Changing a nanobody against ribosomal protein uL22

The target is bacterial large ribosomal subunit protein uL22: MEAVAKTKYVRISPRKMRQVLQLVKGKTVEDALDILYFTNKRAAEPIAKTIKSAFANLGNKEEGKRIDMRDVLIKNAYVNGGPTLKRLRPMSMGRAGRIRKRTSHLTIVVEHSS

The starting binder is this nanobody, numbered sequentially along its chain: QVQLQESGGGLVQPGGSLRLSCAASGFILSDSLMYWVRQAPEKGLEWVSVILRNPSDKYYADSVKGRFTVSRDNAKNTLYLQMNSLKPEDAAQYYCAKIRRDSSGNPYAVRGQGTQVTVSS

Computed backbone of the complex, before any changes:
């Protein structure tokens, strides 16, 4: 049984998101959330929230069953590039104020091997 | 109940070494991910190291890579942190920690009282 969750428009670049995703791929949901709890990276929070959402979605599919996080694997986790926000160049001093803010679309797939 | 007791801290000169121990009771160490974290005065907790259920899976903060080694002895239910080439910026209260979850699944950290590491210049 599989479930998926997506988080779109994360204001973290795909490269930075993928650095943290590598820590959790192939782990159980419990291990992944424990790893992310202490990870001092901005990407840890949206990844953990998306994992929790996928886990909750899996629980909904298995109606009334209490599913243990230790029995659920992160089957797939990937990021696609989202829109690059082009901020208006404000009336700032900064010619070095050219800013490209990349965004990410995060997808987490979890699987319960029942 | 889960209890953690750190020991092995002390005063050391720059370049010196210390080995910290973390005695665990109320759970089997090899069933949990185990962390070392540290806190210097007026700073938040800084993650130092983690060892996973597979003891070959170890990770370190960049600031300590190559100098610190985490390990455990399952027979003694004890976690270790070997700290070599100590620097003044390593001075802190060191804690071992694990994550537990409440009845709603919300995570919280369990840690011991800590052990003080002081690096004199």
């Amino acid at each position: 049984m599989e479930a998926v969750a997506k988080t779109k428009y994360v204001r973290i670049s795909p490269r930075k998101m993928r650095q943290v995703l590598q820590l959790v791929k192939g782990k159980t949901v419990e291990d992944a959330l424990d790893i992310l709890y202490f990870t001092n990276k901005r990407a840890a929070e949206p990844i953990a929230k998306t994992i929790k959402s996928a886990f909750a979605n899996l629980g909904n599919k298995e109606e009334g069953k209490r599913i243990d996080m230790r029995d659920v694997l992160i089957k797939n986790a990937y990021v696609n590039g989202g829109p690059t926000l082009k901020r208006l160049r404000p009336m700032s001093m900064g010619r070095a104020g050219r800013i490209r803010k990349r965004t990410s679309h995060l997808t987490i797939v979890v699987e319960h091997s029942s | 109940q889960v209890q953690l007791q750190e020991s092995g801290g002390g005063l050391v000169q720059p370049g010196g070494s210390l080995r910290l121990s973390c005695a665990a009771s109320g759970f089997i160490l090899s069933d949990s991910l185990m962390y070392w974290v540290r806190q210097a005065p007026e700073k938040g907790l800084e993650w130092v190291s983690v060892i996973l259920r597979n003891p070959s899976d170890k990770y370190y903060a960049d600031s300590v890579k190559g100098r610190f080694t985490v390990s455990r002895d399952n027979a003694k239910n004890t976690l270790y942190l070997q700290m070599n080439s100590l620097k003044p910026e390593d001075a802190a209260q060191y804690y071992c920690a694990k994550i537990r979850r409440d009845s709603s699944g919300n995570p919280y950290a369990v840690r011991g009282q800590g052990t003080q590491v002081t690096v004199s210049s």

All structures and binding effects described here are predicted by computation; none has been measured.

1. Q: The starting binder, our first reference, has no reliable docked position, so its CDR3 residue Ser103 has no assignable partners. Does S103K make binding tighter or looser? A: Neither; it is predicted to bind about as well. The added positive charge leaves the placement just as uncertain, and the reference stands.

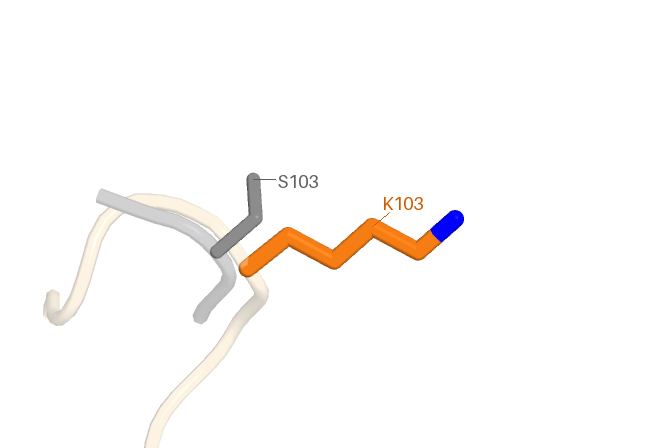
S103K, with the old side chain gray and the new one orange; target residues, blue in close-ups, are too distant to draw here. In every panel, a dashed line is a polar contact in that particular model; some don't hold up in repeat predictions, and the text doesn't count them.

2. Q: The binder's Tyr35, in CDR1, likewise has no established contacts. Does Y35W leave binding unchanged? A: No, predicted binding goes up, and this mutant becomes the reference. The binder now settles on the target, with Trp35 against the helical target residues Asp34 and Phe38. The broader indole ring probably offers a better packing surface.

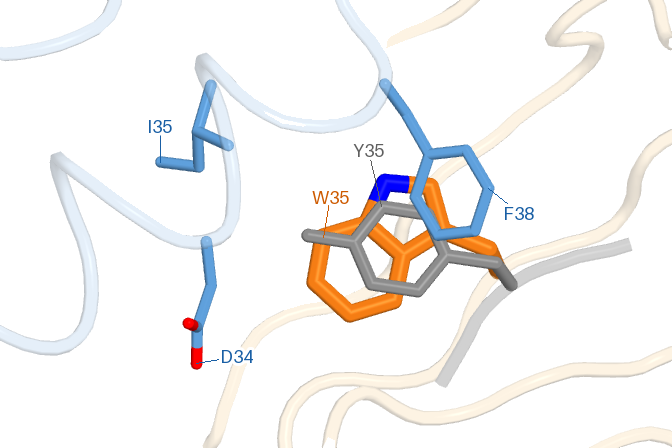
Y35W with target Asp34, Ile35 and Phe38.

3. Q: Ile99, in CDR3, rests against target Asp34, Tyr37 and Phe38. Could I99Y boost affinity? A: No, it is expected to reduce binding sharply. No dependable arrangement of the complex remains, which suggests that a long aromatic side chain does not fit this space.

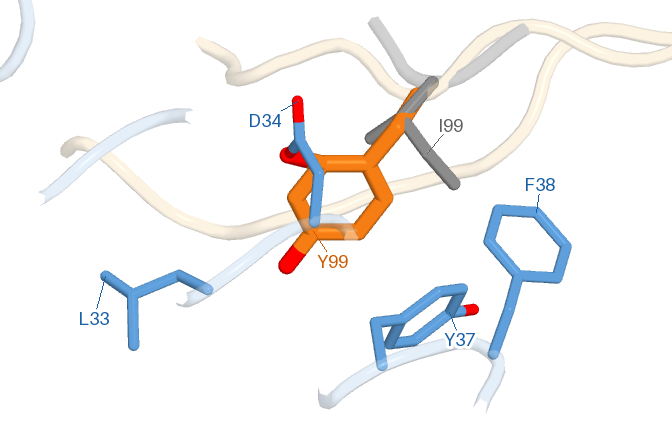
I99Y with target Leu33, Asp34, Tyr37 and Phe38.

4. Q: Ala109, in CDR3, only grazes target Tyr37 and Phe38. Does the A109Y mutant bind more tightly or more loosely? A: Neither; modelled binding is about the same. Tyr109 does lie against target Phe38, but that contact brings no clear benefit, and the reference keeps alanine.

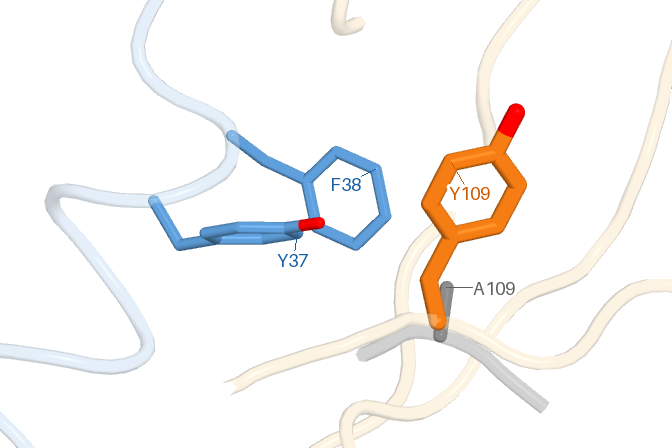
A109Y beside target Tyr37 and Phe38.

5. Q: The binder's Leu33, in CDR1, leans on target Asp31 and Ile35. Does L33R leave binding unchanged? A: No, computed binding goes down, and the binder's position becomes uncertain. Although acidic target residues are nearby, arginine may be a poor substitute for leucine's compact, nonpolar contact with target Ile35.

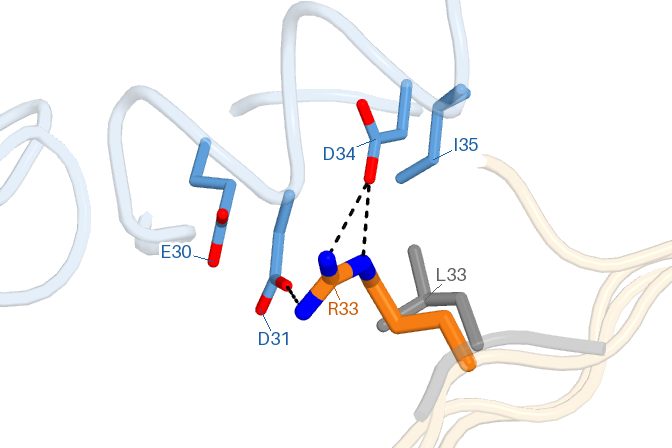
L33R with target Glu30, Asp31, Asp34 and Ile35.

6. Q: Pro107, in CDR3, touches target Tyr37. Could P107F strengthen binding? A: Yes, it is predicted to, and this mutant becomes the reference. Phe107 reaches target Glu30, Leu33 and Met69 as well as Tyr37, plausibly covering a largely hydrophobic patch that proline cannot span. Target Asp34 gains a hydrogen bond from binder Trp35 and a contact with binder Leu33. Binder Arg101 moves its salt bridge from target Asp34 to Asp68, while binder Leu52 leaves target Lys27.

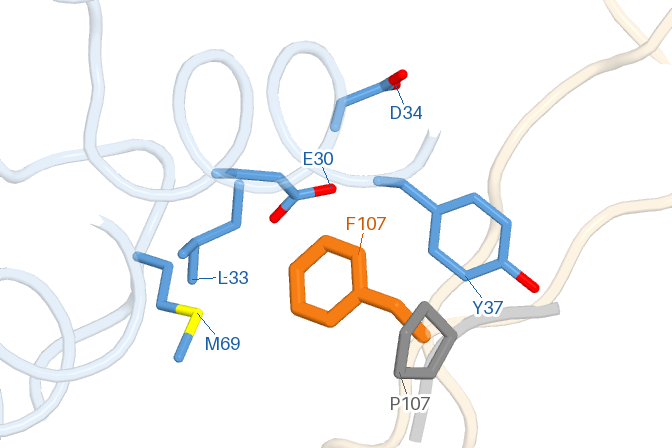
P107F with target Glu30, Leu33, Tyr37 and Met69.

7. Q: With Phe107 seated against target Glu30, Leu33, Tyr37 and Met69, does F107Y tighten or loosen binding? A: It loosens predicted binding greatly, and the binder can no longer be placed reliably. Tyrosine adds only a hydroxyl, so the likely cost is crowding or burying that polar group among nonpolar side chains.

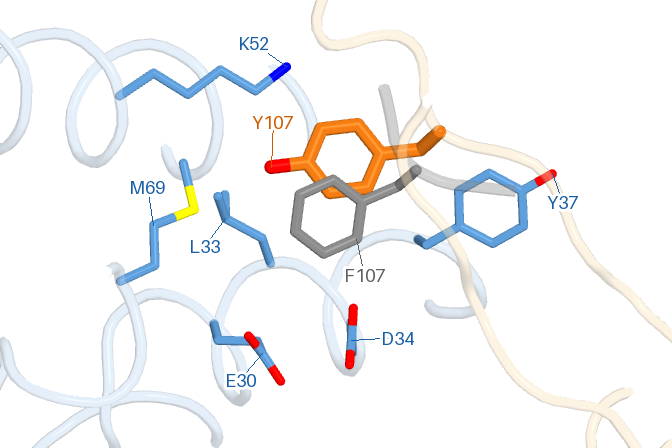
F107Y with target Glu30, Leu33, Tyr37, Lys52 and Met69.

8. Q: Ile99 contacts target Asp34, Tyr37 and Phe38, while Phe107 covers the neighbouring patch. Does I99V+F107L leave binding unchanged? A: No, modelled binding goes down. Val99 keeps isoleucine's partners, but Leu107 loses target Glu30 and Met69. The shifts that accompanied P107F also reverse, taking away the Trp35 hydrogen bond. Losing the ring is a plausible cause, though this mutant cannot separate the two changes.

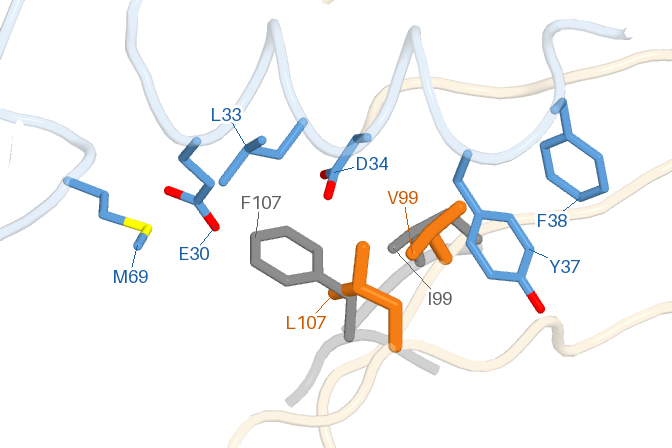
I99V+F107L with target Glu30, Leu33, Asp34, Tyr37, Phe38 and Met69.

9. Q: Binder Trp35 hydrogen-bonds to target Asp34 and lies against Ile35 and Phe38. Could W35Y, restoring the original residue, raise affinity? A: No, binding is expected to fall steeply. The complex loses its defined arrangement, perhaps because tyrosine cannot supply both the packing and the hydrogen bond with the indole's geometry.

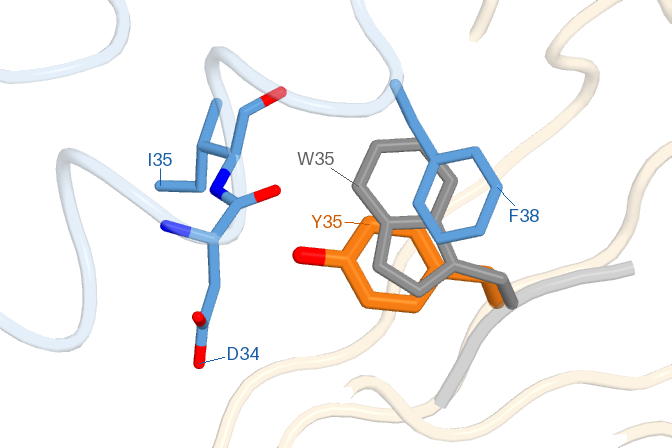
W35Y with target Asp34, Ile35 and Phe38.

10. Q: W35N puts a small amide in place of that same ring beside target Asp34, Ile35 and Phe38. Is binding tighter or looser? A: Looser than the reference, by prediction. Asn35 keeps only Phe38; binder Phe107 also loses target Met69, and Arg101 its bridge to target Asp68. Asparagine is probably too short to do tryptophan's work. Yet it costs less than tyrosine, so size alone does not explain this position.

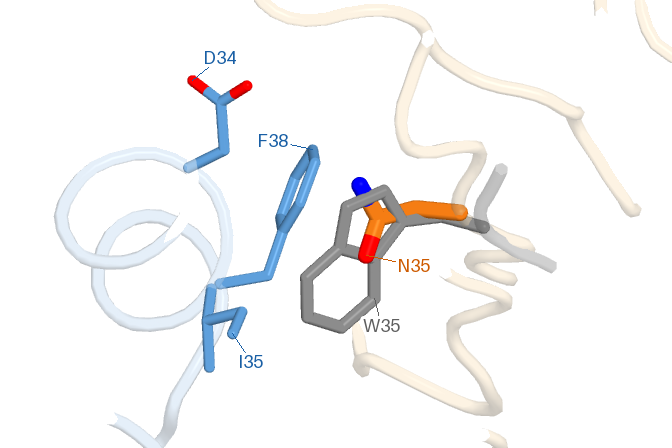
W35N with target Asp34, Ile35 and Phe38.

11. Q: Ile99 still sits against target Asp34, Tyr37 and Phe38. Does I99V alone leave binding unchanged? A: No, predicted binding goes up, giving a new reference. Valine touches the same three residues, so the contacts do not explain the gain; it may simply fit with less strain. This points to F107L as the harmful change in mutant 8.

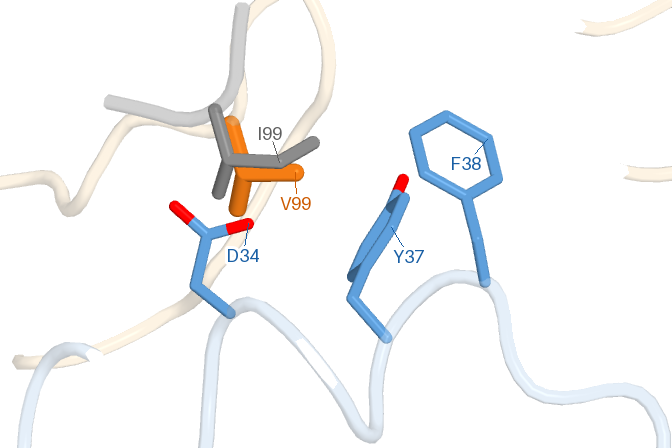
I99V with target Asp34, Tyr37 and Phe38.

12. Q: With Val99 in place, Trp35 retains its hydrogen bond to target Asp34 and its contacts with Ile35 and Phe38. Could W35Y boost binding in this setting? A: No, computed binding drops heavily, again without a trustworthy placement. Valine at 99 apparently does nothing to relieve the need for the indole.

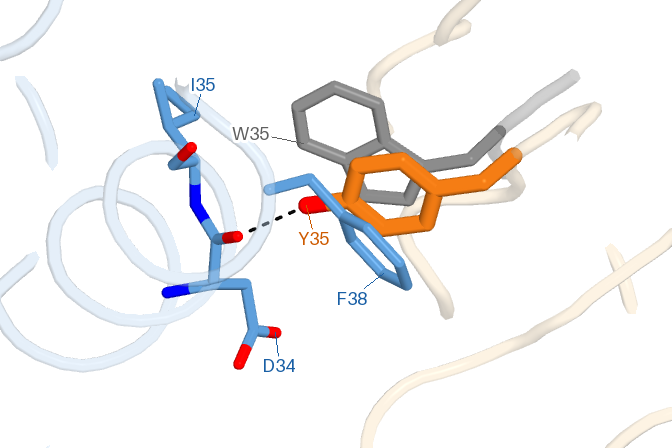
W35Y beside target Asp34, Ile35 and Phe38.

13. Q: Ala109 now nestles against target Tyr37 and Phe38, with a backbone hydrogen bond to Tyr37, and Trp35 holds its usual partners. Does W35Y+A109D bind more tightly or more loosely? A: Far more loosely, the prediction says, with no settled position on the target. A carboxylate beside aromatic rings may be costly, but W35Y alone already does severe damage, so the share due to Asp109 is unknown.

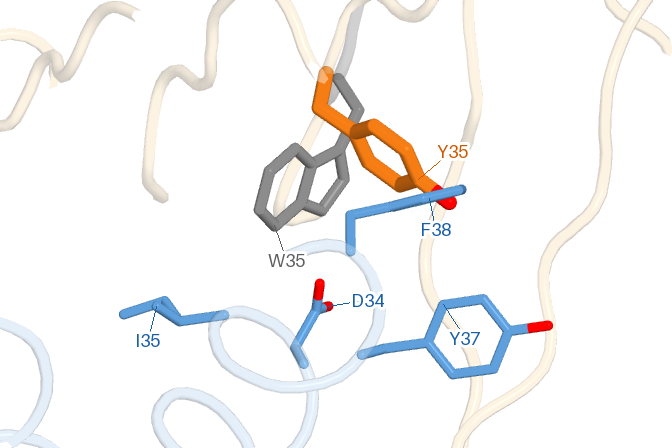
W35Y in the double mutant, laid onto the earlier design's pose, with target Asp34, Ile35, Tyr37 and Phe38.

14. Q: Val99 fills the space beside target Asp34, Tyr37 and Phe38. Does V99S leave binding unchanged? A: No, modelled binding goes down a long way. Ser99 hydrogen-bonds to Asp34 but gives up valine's packing. Binder Phe107 gains contact with target Asp34, while Ala109 stops packing against target Tyr37. The new polar bond seemingly cannot repay the lost hydrophobic contact.

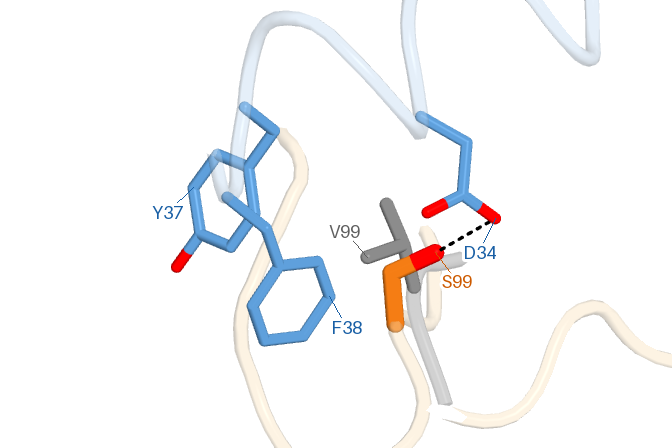
V99S with target Asp34, Tyr37 and Phe38.

15. Q: Ala109 touches target Tyr37 and Phe38 and has its backbone hydrogen bond to Tyr37. Could A109I improve affinity? A: No, a large loss is predicted, and the docking becomes unreliable. Since tyrosine is tolerated here in an earlier reference, bulk alone is a weak explanation. Isoleucine's branching next to the backbone may interfere, or the fit may have become closer since then.

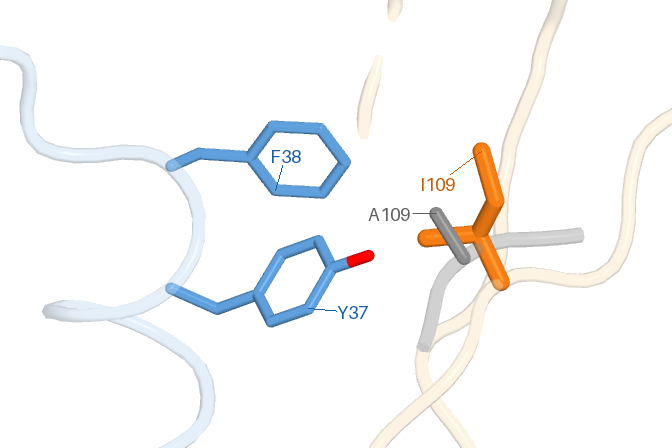
A109I beside target Tyr37 and Phe38.

16. Q: Met34, in CDR1, makes no consistent contact with the target, and Tyr59, in CDR2, just brushes target Lys27. Does M34S+Y59W bind more tightly or more loosely? A: More tightly, as computed, and both changes enter the reference. Ser34 also lacks a steady partner, whereas Trp59 spreads over target Leu23, Lys27 and Ile35. The larger ring plausibly extends the hydrophobic interface, but neither change is tested alone, so the credit stays with the pair.

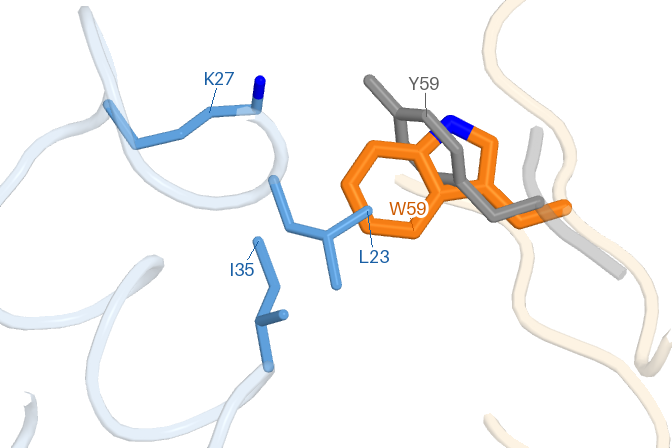
Y59W with target Leu23, Lys27 and Ile35.

17. Q: Phe107 now lies against target Leu33, Tyr37 and Met69. Does F107D leave binding unchanged? A: No, predicted binding goes down. Asp107 keeps Tyr37 and forms a salt bridge with target Lys52, which also gains a backbone hydrogen bond with binder Gly105. Binder Arg101 swings from target Asp68 to Asp34 and Leu33, Trp35 loses its hydrogen bond, and framework Trp47 leaves target Phe38. The new polar links appear not to make up for the missing ring and these shifts.

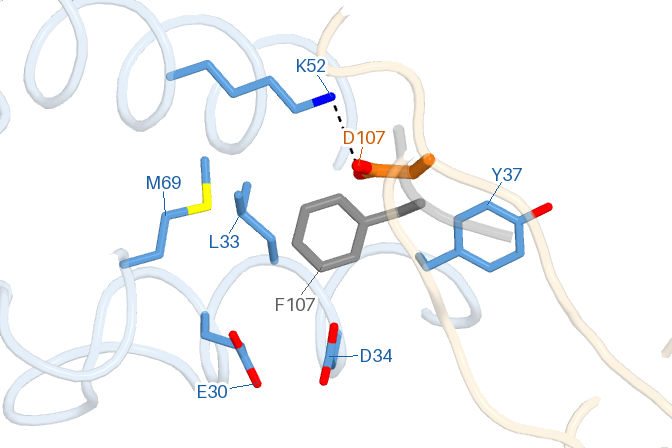
F107D with target Leu33, Asp34, Tyr37, Lys52 and Met69.

The best design is mutant 16, carrying M34S+Y35W+Y59W+I99V+P107F. It is predicted to bind far better than the starting nanobody, with moderate confidence in the modelled interface.

Its sequence is: QVQLQESGGGLVQPGGSLRLSCAASGFILSDSLSWWVRQAPEKGLEWVSVILRNPSDKWYADSVKGRFTVSRDNAKNTLYLQMNSLKPEDAAQYYCAKVRRDSSGNFYAVRGQGTQVTVSS

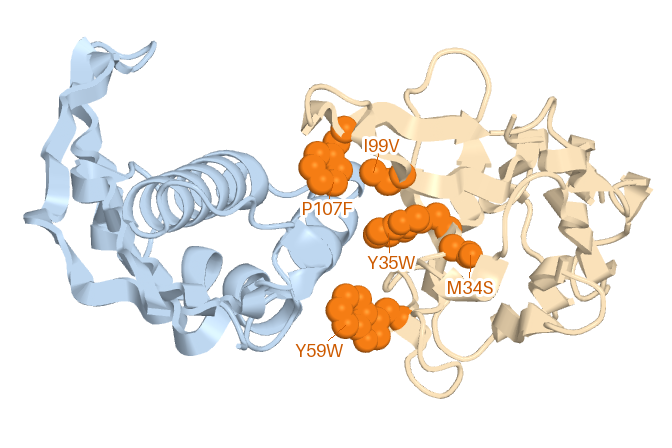
The final complex, with the target pale blue, the binder pale orange and the side chains that differ from the start as orange spheres.

What, then, does this target want from a binder? The predictions favor closely fitted hydrophobic side chains along the target helix bearing Asp34, Ile35, Tyr37 and Phe38. Binder position 35 does best with tryptophan, which both packs and donates a hydrogen bond. Position 99 prefers small, nonpolar valine, and 107 prefers phenylalanine, reaching target Leu33 and Met69. Trp59, favored together with Ser34, extends the surface toward target Leu23.

Around these, binder Leu33 and Ala109 add packing, and binder Val37, Trp47 and Ala97 gather around target Phe38. Binder Arg53 pairs with target Asp31, and Arg101 with target Glu30 and Asp68, though no mutant changes either arginine.

The predictions argue against tyrosine or asparagine at binder position 35, tyrosine or serine at 99, tyrosine, aspartate and probably leucine at 107, arginine at 33, and isoleucine at 109. Where a change trades hydrophobic packing for a new hydrogen bond or salt bridge, they favor keeping the packing.